The target is a phosphopantetheine-binding protein from Lentzea, possibly a single domain of it.

Target sequence: MATTEWLPEFETVVRRHLPLLDANTPITPDLALADHGLNSLAMIRLLVDIEDGFGVEFPDDVLAASAFRTAGALWTVLNQVLAA

Starting minibinder sequence: SLFDYYDVRAIPLSEEENNLLLFGIVKAKKTGEKVLFAIEKVGDKVELFYDEGTSKEDVLLALELVREVVKGNPLLKQVVEQAIEIIKERIAQ

The predicted pose of the binder on its target:
């Protein structure tokens, strides 16, 4: 069956910050994070959790509100930082 | 200083305006407690958010630190000063 292209750790971290997302709903790349509870504070907590969990710091030039619009957008930015 | 660490970032919310999300994480030296806040600016409107369990006095202290960090940026300074007025009003209630 279809699975995500991201690391399981990424999905675990993202799901933790989506309190309105049902546990049985899969996270797809086009999932709109704001629709599932990602408000401004949750976005900050998610950013911190990602940076801590993956041992990275997002550069200012890639960090924008658009990166948090969907799970796919966020994974893309994280992947760029991990490949650097 | 009373703080071990601070992380302050501003994220543009719109390409056409000075709409932004300013957020900060400030860690107190004595307790290790993190103060997390967000300030949203949309047009002339500023709103301040923080966790319900964080004391308003700690939020004020964190914002005062952030004001010094961003004082070289007039837009960010204005936004933080408005947030300070918001939290002061909440403390006075």
């Amino acid at each position: 069956m279809a699975t995500t292209e991201w690391l399981p750790e990424f999905e675990t971290v993202v799901r933790r910050h989506l309190p309105l997302l049902d546990a049985n709903t899969p996270i797809t790349p086009d999932l709109a994070l704001a629709d599932h509870g990602l408000n401004s504070l949750a976005m900050i907590r998610l950013l911190v959790d990602i940076e801590d969990g993956f041992g990275v710091e997002f550069p200012d030039d890639v960090l924008a509100a658009s990166a948090f619009r969907t799970a796919g957008a966020l994974w893309t930015v994280l992947n760029q930082v991990l490949a650097a | 200083s009373l703080f071990d660490y601070y992380d302050v970032r501003a994220i543009p919310l719109s390409e056409e305006e000075n709409n932004l999300l300013l957020f900060g994480i400030v860690k107190a030296k004595k307790t290790g407690e993190k103060v997390l806040f967000a300030i949203e600016k949309v047009g002339d409107k500023v709103e301040l958010f923080y966790d319900e369990g964080t004391s308003k006095e700690d939020v004020l202290l964190a914002l005062e630190l952030v004001r010094e960090v961003v004082k070289g940026n007039p837009l960010l300074k204005q936004v933080v000063e408005q947030a300070i007025e918001i939290i002061k009003e909440r403390i006075a209630q």

Every structure and every effect on binding described here is computed, not measured.

## Step 1: R9M, A38N and F49W

The template, meaning the best design so far, is initially the starting binder. Its Arg9 forms a salt bridge with target Glu51 and rests against Leu63, its Ala38 grazes target Ser40, Leu41 and Ile44, and its Phe49 lies against target Leu41. Is the R9M, A38N, F49W variant predicted to lose affinity?

Result: Yes, predicted affinity falls, and the template stays. No reliable bound arrangement emerges. Methionine cannot form the salt bridge, but any of the edits could be responsible.

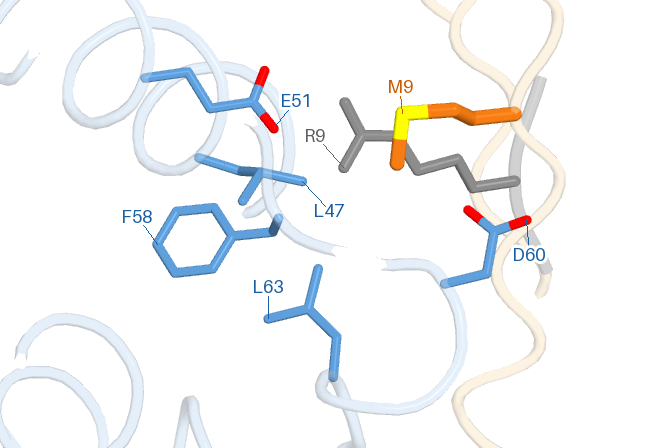
R9M near target Glu51, Asp60 and Leu63, with the old side chain gray, the new one orange and target residues blue. Throughout, dashed lines are the polar contacts of just the one model drawn; the discussion ignores those that don't recur across predictions.

## Step 2: I25Q

Binder Ile25, on the second strand, sits against target Val48. Would I25Q make predicted binding worse or better?

Result: Better, and I25Q enters the template. Gln25 only brushes Val48, but binder Leu21 gains contact with target Met43, and binder Ala38 with target Ser40 and Leu41. The benefit may come from the binder settling differently.

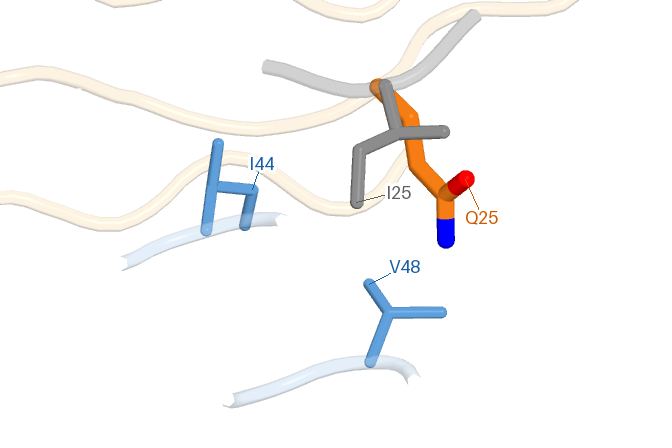
I25Q beside target Ile44 and Val48.

## Step 3: Q25M

Binder Gln25 has just that light touch on target Val48. Is Q25M predicted to bind better than the template, worse, or the same?

Result: Worse, so Gln25 stays. Met25 finds no lasting partner, and binder Ala38 loses target Leu41. A hydrophobic side chain is apparently not enough here.

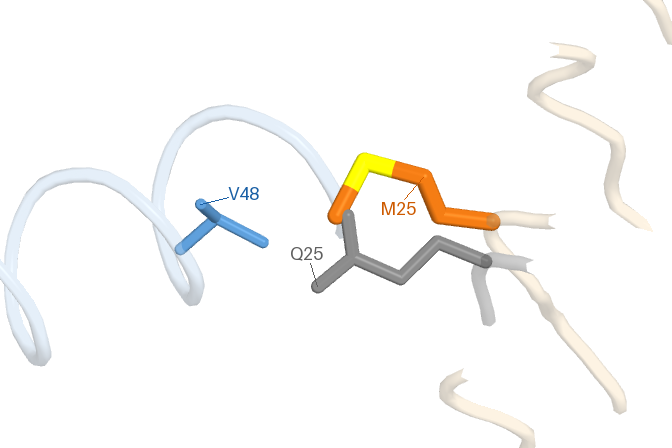
Q25M beside target Val48.

## Step 4: K34R

Binder Lys34, on the third strand, makes no consistent contact with the target. How does K34R affect modelled binding?

Result: Favourably, and the edit is kept. Arg34 skims target Val48, while binder Ala38 loses target Leu41. These contacts hardly explain the gain, though arginine's longer reach may help.

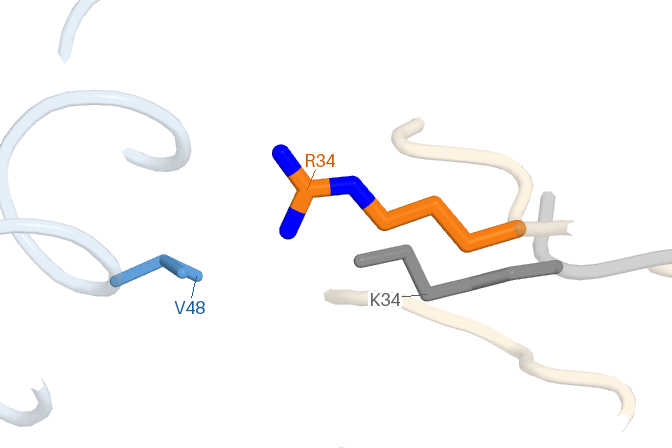
K34R beside target Val48.

## Step 5: S14A and Q78K

Neither binder Ser14, on the first strand, nor Gln78, on the second helix, engages the target steadily. Is the S14A, Q78K variant expected to hold on more tightly?

Result: Seemingly yes, and both edits are carried forward. The new residues also stay clear of the target, but the first strand's contacts shift. Binder Arg9 gives up target Leu63 and gains a salt bridge with Glu57, and binder Leu13 replaces Ile11 against target Ala64. Binder Asp7 no longer lies near the like-charged target Glu51. Better charge matching may explain the predicted gain, which cannot be assigned to either edit.

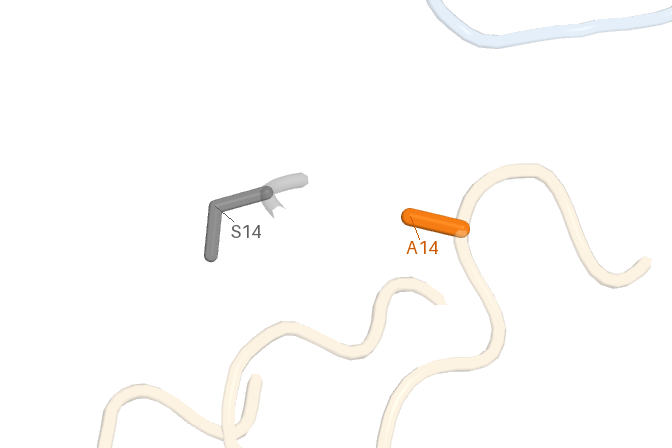
S14A, with the old binder laid onto the new pose and no target residue close enough to draw.

## Step 6: L13F and F49W

Binder Leu13 nestles against target Ala64 and Phe68, and its backbone hydrogen-bonds to that of Ala65. Binder Phe49, on the fourth strand, now only grazes target Leu41. Does the L13F, F49W variant lose affinity in the model?

Result: Yes, modelled affinity drops, and neither edit is kept. Phe13 spreads over target Met43, Leu63, Ala64, Ala65 and Phe68, but the backbone hydrogen bond is gone. Trp49 still scarcely reaches Leu41. Either larger ring may fit awkwardly, despite the broader contact.

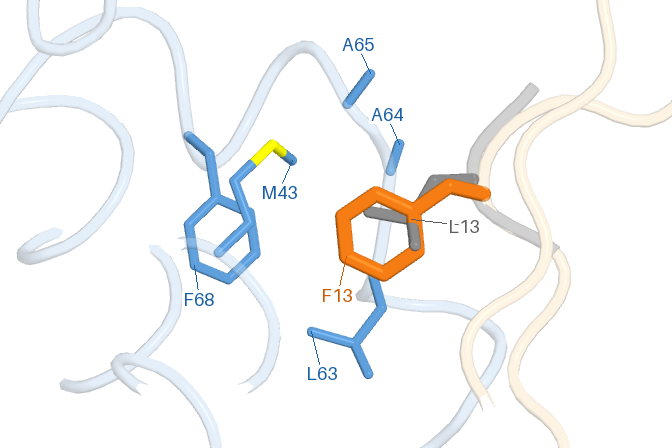
L13F among target Met43, Leu63, Ala64, Ala65 and Phe68.

## Step 7: R9Y and L36A

Binder Arg9 pairs with target Glu51 and Glu57 and hydrogen-bonds to the backbone of Phe58. Binder Leu36, on the third strand, lies across target Ile44, Arg45 and Val48. Would R9Y with L36A make predicted binding worse or better?

Result: Much worse, and the template stands. The model cannot place this variant with confidence. A positive charge and a sizeable hydrophobic side chain disappear together, and either loss could matter.

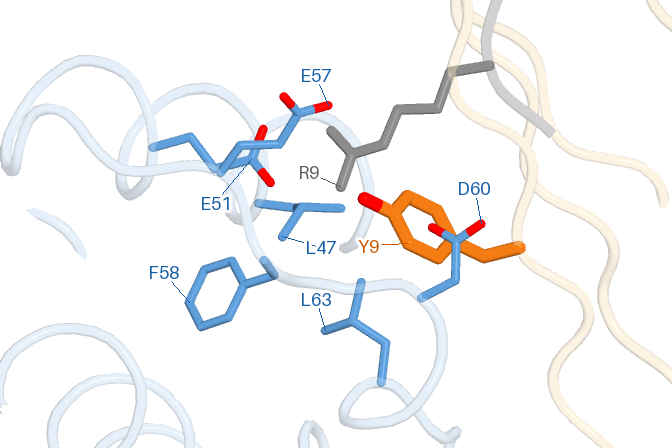
R9Y near target Glu51, Glu57 and Phe58, with the variant laid onto the earlier design's pose.

## Step 8: R9A and I11V

Binder Arg9 has those same partners, and nearby binder Ile11 leans on target Leu63. Is the R9A, I11V variant predicted to be better, worse, or the same?

Result: Far worse, and both edits are dropped. No convincing complex forms. Valine only trims Ile11, whereas alanine removes Arg9's charge and reach, so R9A is the likelier cause, though this step does not separate them.

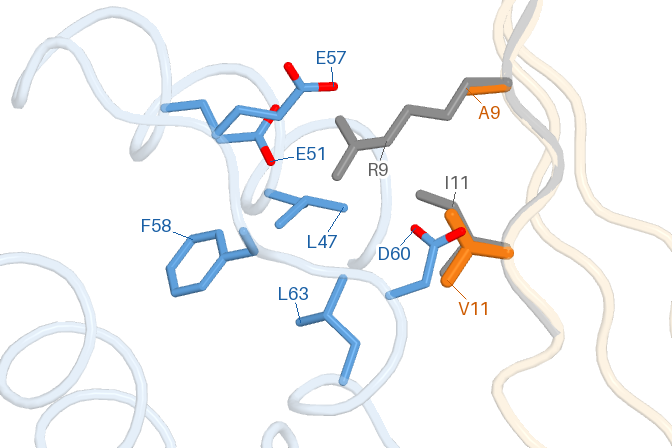
R9A and I11V near target Glu51, Glu57 and Leu63, with the variant laid onto the earlier design's pose.

## Step 9: A38T and S55P

Binder Ala38 rests on target Ser40, while binder Ser55 sits in a loop without a steady target partner. What do A38T and S55P do to computed binding?

Result: Computed binding improves, and both join the template. Thr38 hydrogen-bonds to target Ser40 and fits against it and Ile44. Binder Arg9 adds a salt bridge with target Asp60, and binder Phe23 gains target Leu47 and Phe68. Threonine's hydroxyl and methyl groups plausibly suit this partly polar spot. Pro55 stays off the target but might help by stiffening its loop.

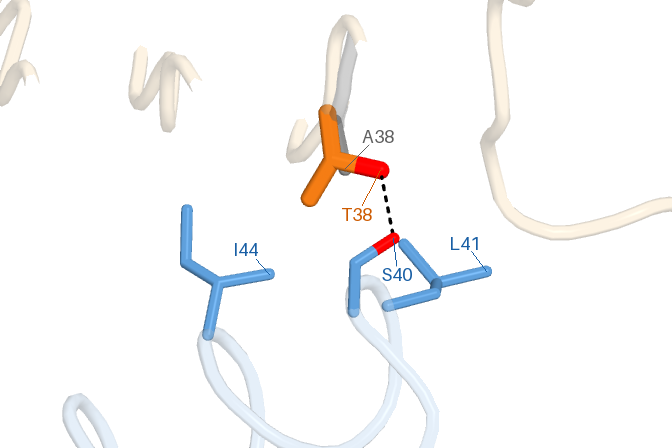
A38T beside target Ser40, Leu41 and Ile44.

## Step 10: L13I and V42N

Binder Leu13 contacts target Ala64, Ala65 and Phe68, with its backbone hydrogen bond to Ala65. Binder Val42, on the third strand, has no regular target contact. Is the L13I, V42N variant expected to hold on more tightly?

Result: Seemingly not; its predicted grip stays similar, and the template is unchanged. Ile13 gains target Leu63 but loses Phe68 and the hydrogen bond, perhaps an even trade. Asn42 remains unengaged, and binder Leu21 picks up target Ser40.

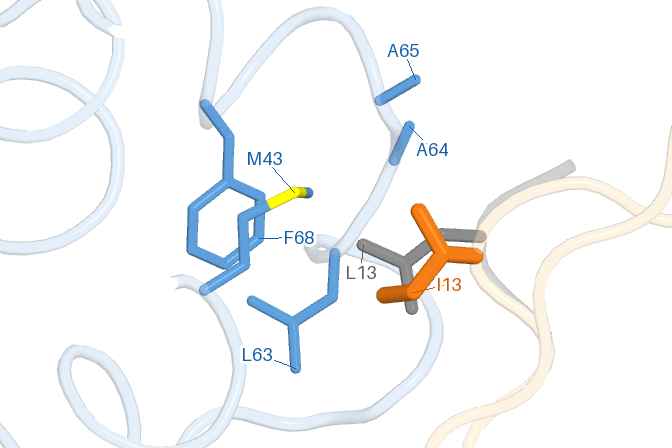
L13I near target Leu63, Ala64, Ala65 and Phe68.

## Step 11: L13T, R34M and F37N

Binder Leu13 is placed as before. Binder Arg34 by now lies against target Val48 and forms a salt bridge with Asp52, while binder Phe37 brushes target Leu41 and Ile44. Is the L13T, R34M, F37N variant predicted to lose affinity?

Result: Yes, the predicted loss is large, and nothing is kept. The model finds no trustworthy placement. Two hydrophobic residues become polar and a salt-bridging charge is removed, so several causes are plausible.

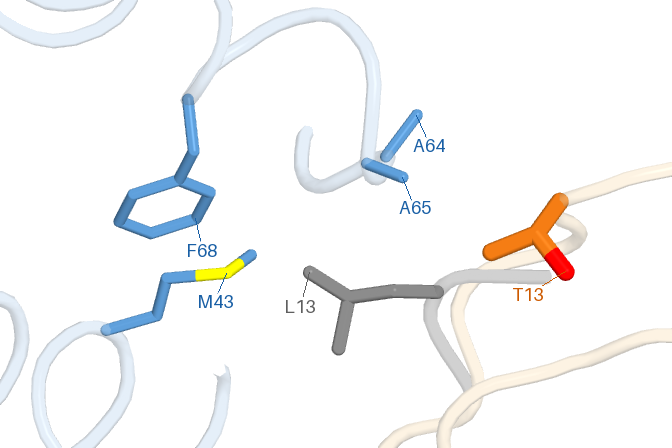
L13T near target Ala64, Ala65 and Phe68, with the variant laid onto the earlier design's pose.

## Step 12: L13I

Binder Leu13 still meets target Ala64, Ala65 and Phe68. Would L13I alone make predicted binding worse or better?

Result: Neither, to any clear degree, so Leu13 stays. The contacts shift as in step 10, with Ile13 against target Leu63, Ala64 and Ala65. This patch seems to accept either aliphatic shape, even without the backbone hydrogen bond.

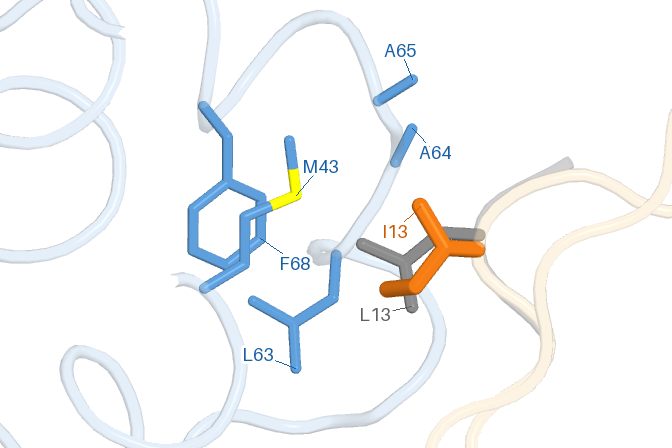
L13I near target Met43, Leu63, Ala64, Ala65 and Phe68.

## Step 13: L36A

Binder Leu36 spans Ile44, Arg45 and Val48 on the target's helix. Is L36A alone predicted to be better than the template, worse, or the same?

Result: Far worse, and Leu36 is retained. Ala36 reaches only Ile44. Binder Phe23 loses target Phe68, though binder Leu13 gains target Leu63. Leucine probably fills a central space that a methyl group cannot, and this edit may account for much of the loss in step 7.

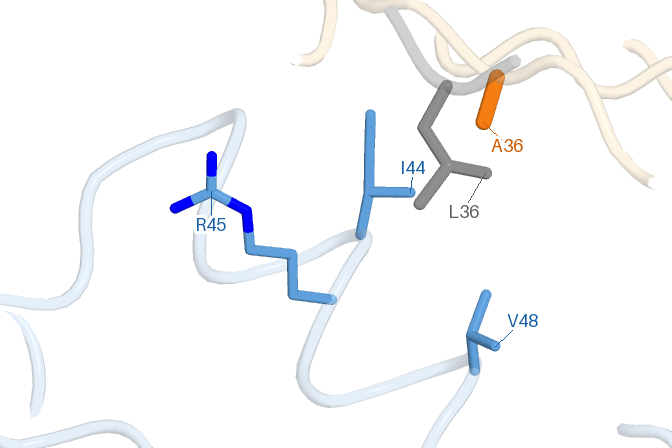
L36A facing target Ile44, Arg45 and Val48.

## Step 14: A10Q and I11M

Binder Ala10 lightly touches target Asp60, and binder Ile11 sits against target Asp60 and Leu63. How do A10Q and I11M affect modelled binding?

Result: Very unfavourably, and both are discarded. Gln10 has no steady partner, while Met11 extends across target Met43, Leu63, Ala64 and Ala65. Binder Leu21, Phe23 and Thr38 also gain contacts, but binder Arg9 loses its salt bridge to target Glu57 and its hydrogen bond to the Phe58 backbone. The extra packing appears not to repay that disruption.

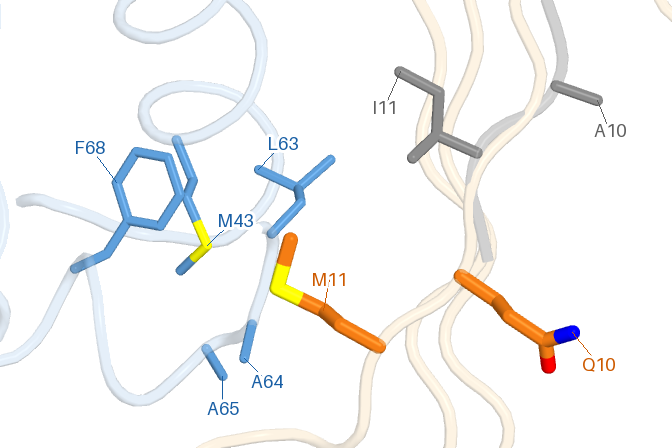
I11M and A10Q near target Met43, Leu63, Ala64 and Ala65, with the old binder laid onto the new pose.

## Step 15: L13I, Q25I and E40V

Binder Leu13 keeps its contacts with target Ala64, Ala65 and Phe68. Binder Gln25 skims target Ile44 and Val48, and binder Glu40, on the third strand, hydrogen-bonds to target Ser40. Is the L13I, Q25I, E40V variant expected to hold on more tightly?

Result: Seemingly yes, and it becomes the template. Ile13 meets target Leu63, Ala64 and Ala65, Ile25 settles against Ile44, and Val40 only grazes Ser40. Binder Arg9 loses its bridge to target Asp60.

L13I alone is neutral in the model, which points toward the other edits or the combination. Ile25 reverses step 2 but now lies against Ile44 instead of Val48, so its value may depend on its surroundings.

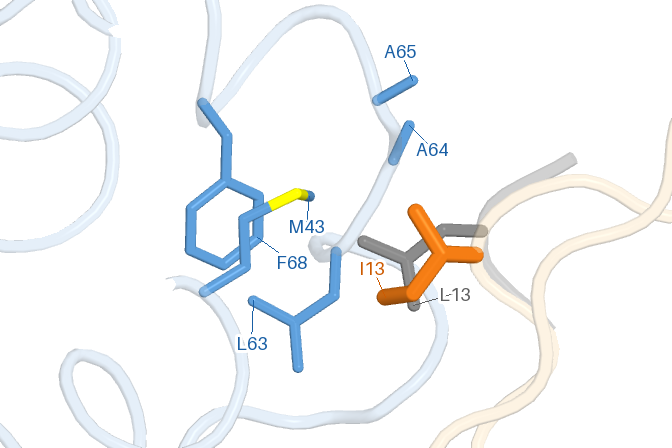
L13I beside target Leu63, Ala64 and Ala65.

## Step 16: F37H

Binder Phe37, on the third strand, makes only glancing contact with target Ile44. Does the F37H variant lose predicted affinity?

Result: Yes, predicted affinity falls sharply, and Phe37 stays. His37 brushes target Leu41 and Ile44. Binder Arg9 regains target Asp60, and binder Leu21 and Thr38 add contacts, so the interface does not explain the loss. Phenylalanine may instead support the binder's own fold.

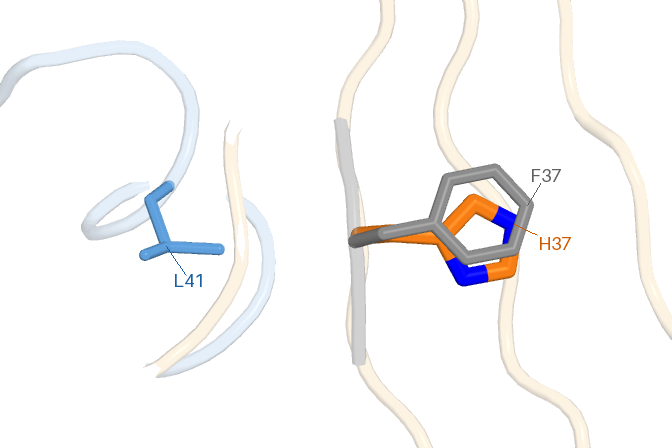
F37H near target Leu41.

## Step 17: I25M, F37D and D51P

Binder Ile25 rests on target Ile44, which binder Phe37 grazes. Binder Asp51, in a loop, forms a salt bridge with target Arg45. Would I25M, F37D and D51P make predicted binding worse or better?

Result: Much worse, and the template holds. No dependable complex is predicted. Proline removes the salt bridge, while Met25 and a polar residue at 37 have each fared poorly before, so all three edits are suspect.

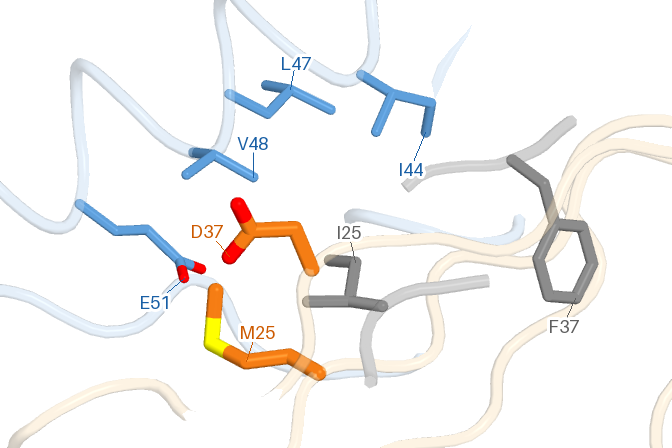
I25M and F37D near target Ile44, Leu47, Val48 and Glu51.

## Step 18: R9D

Binder Arg9 forms salt bridges with target Glu51 and Glu57. Is R9D predicted to be better than the template, worse, or the same?

Result: Far worse, and Arg9 remains. The model cannot settle on a bound position. Aspartate puts a negative charge beside acidic target residues, probably turning attraction into repulsion. Together with the methionine, tyrosine and alanine variants, this suggests that the site needs a positive charge.

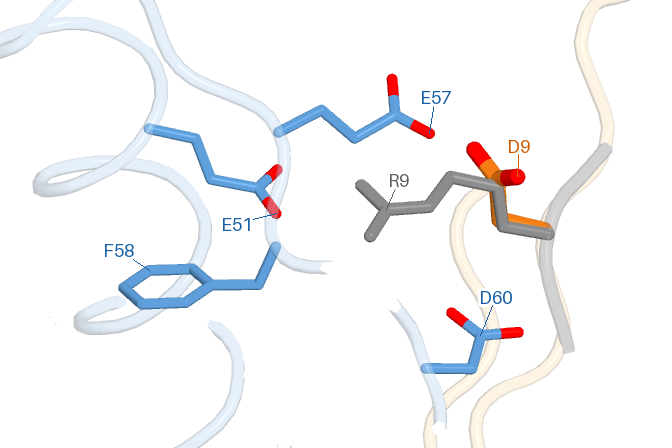
R9D near target Glu51, Glu57, Phe58 and Asp60, with the variant laid onto the earlier design's pose.

## What the predictions favor

The best design comes from step 15 and is predicted to bind far better than the start, with a confidently modelled interface. It carries L13I, S14A, K34R, A38T, E40V, S55P and Q78K, with position 25 back at isoleucine.

Final sequence: SLFDYYDVRAIPIAEEENNLLLFGIVKAKKTGERVLFTIVKVGDKVELFYDEGTPKEDVLLALELVREVVKGNPLLKKVVEQAIEIIKERIAQ

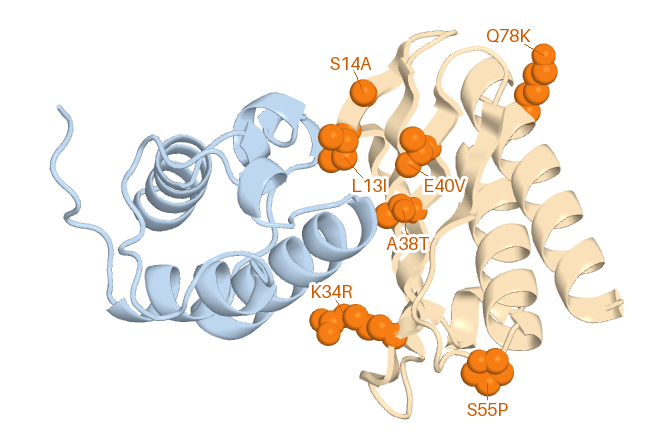
The final complex, with the target pale blue, the binder pale orange and side chains that differ from the start as orange spheres.

The predictions favor a hydrophobic sheet face against the target's helical surface. Binder Leu36 needs its bulk to cover target Ile44, Arg45 and Val48. Binder Leu21, Phe23 and Ile25 together cover target Met43, Ile44, Leu47 and Phe68. Isoleucine at binder position 11 and leucine or isoleucine at 13 suit the patch from target Leu63 to Ala65.

Around that core, the predictions favor complementary polar groups: binder Arg9 for target Glu51 and Glu57, binder Arg34 for target Asp52, binder Asp51 for target Arg45, and binder Thr38 for target Ser40. The case is strongest for Arg9, while Asp51 and Thr38 are never tested alone.

The predictions argue against removing or reversing the binder's charge at 9, shrinking Leu36, placing methionine at 25, or making Phe37 polar. Longer or bulkier residues at 11, 13 and 49 also appear only in poorer variants, though always alongside other edits. Added contact alone is a poor guide, especially when it comes at the expense of Arg9's partners.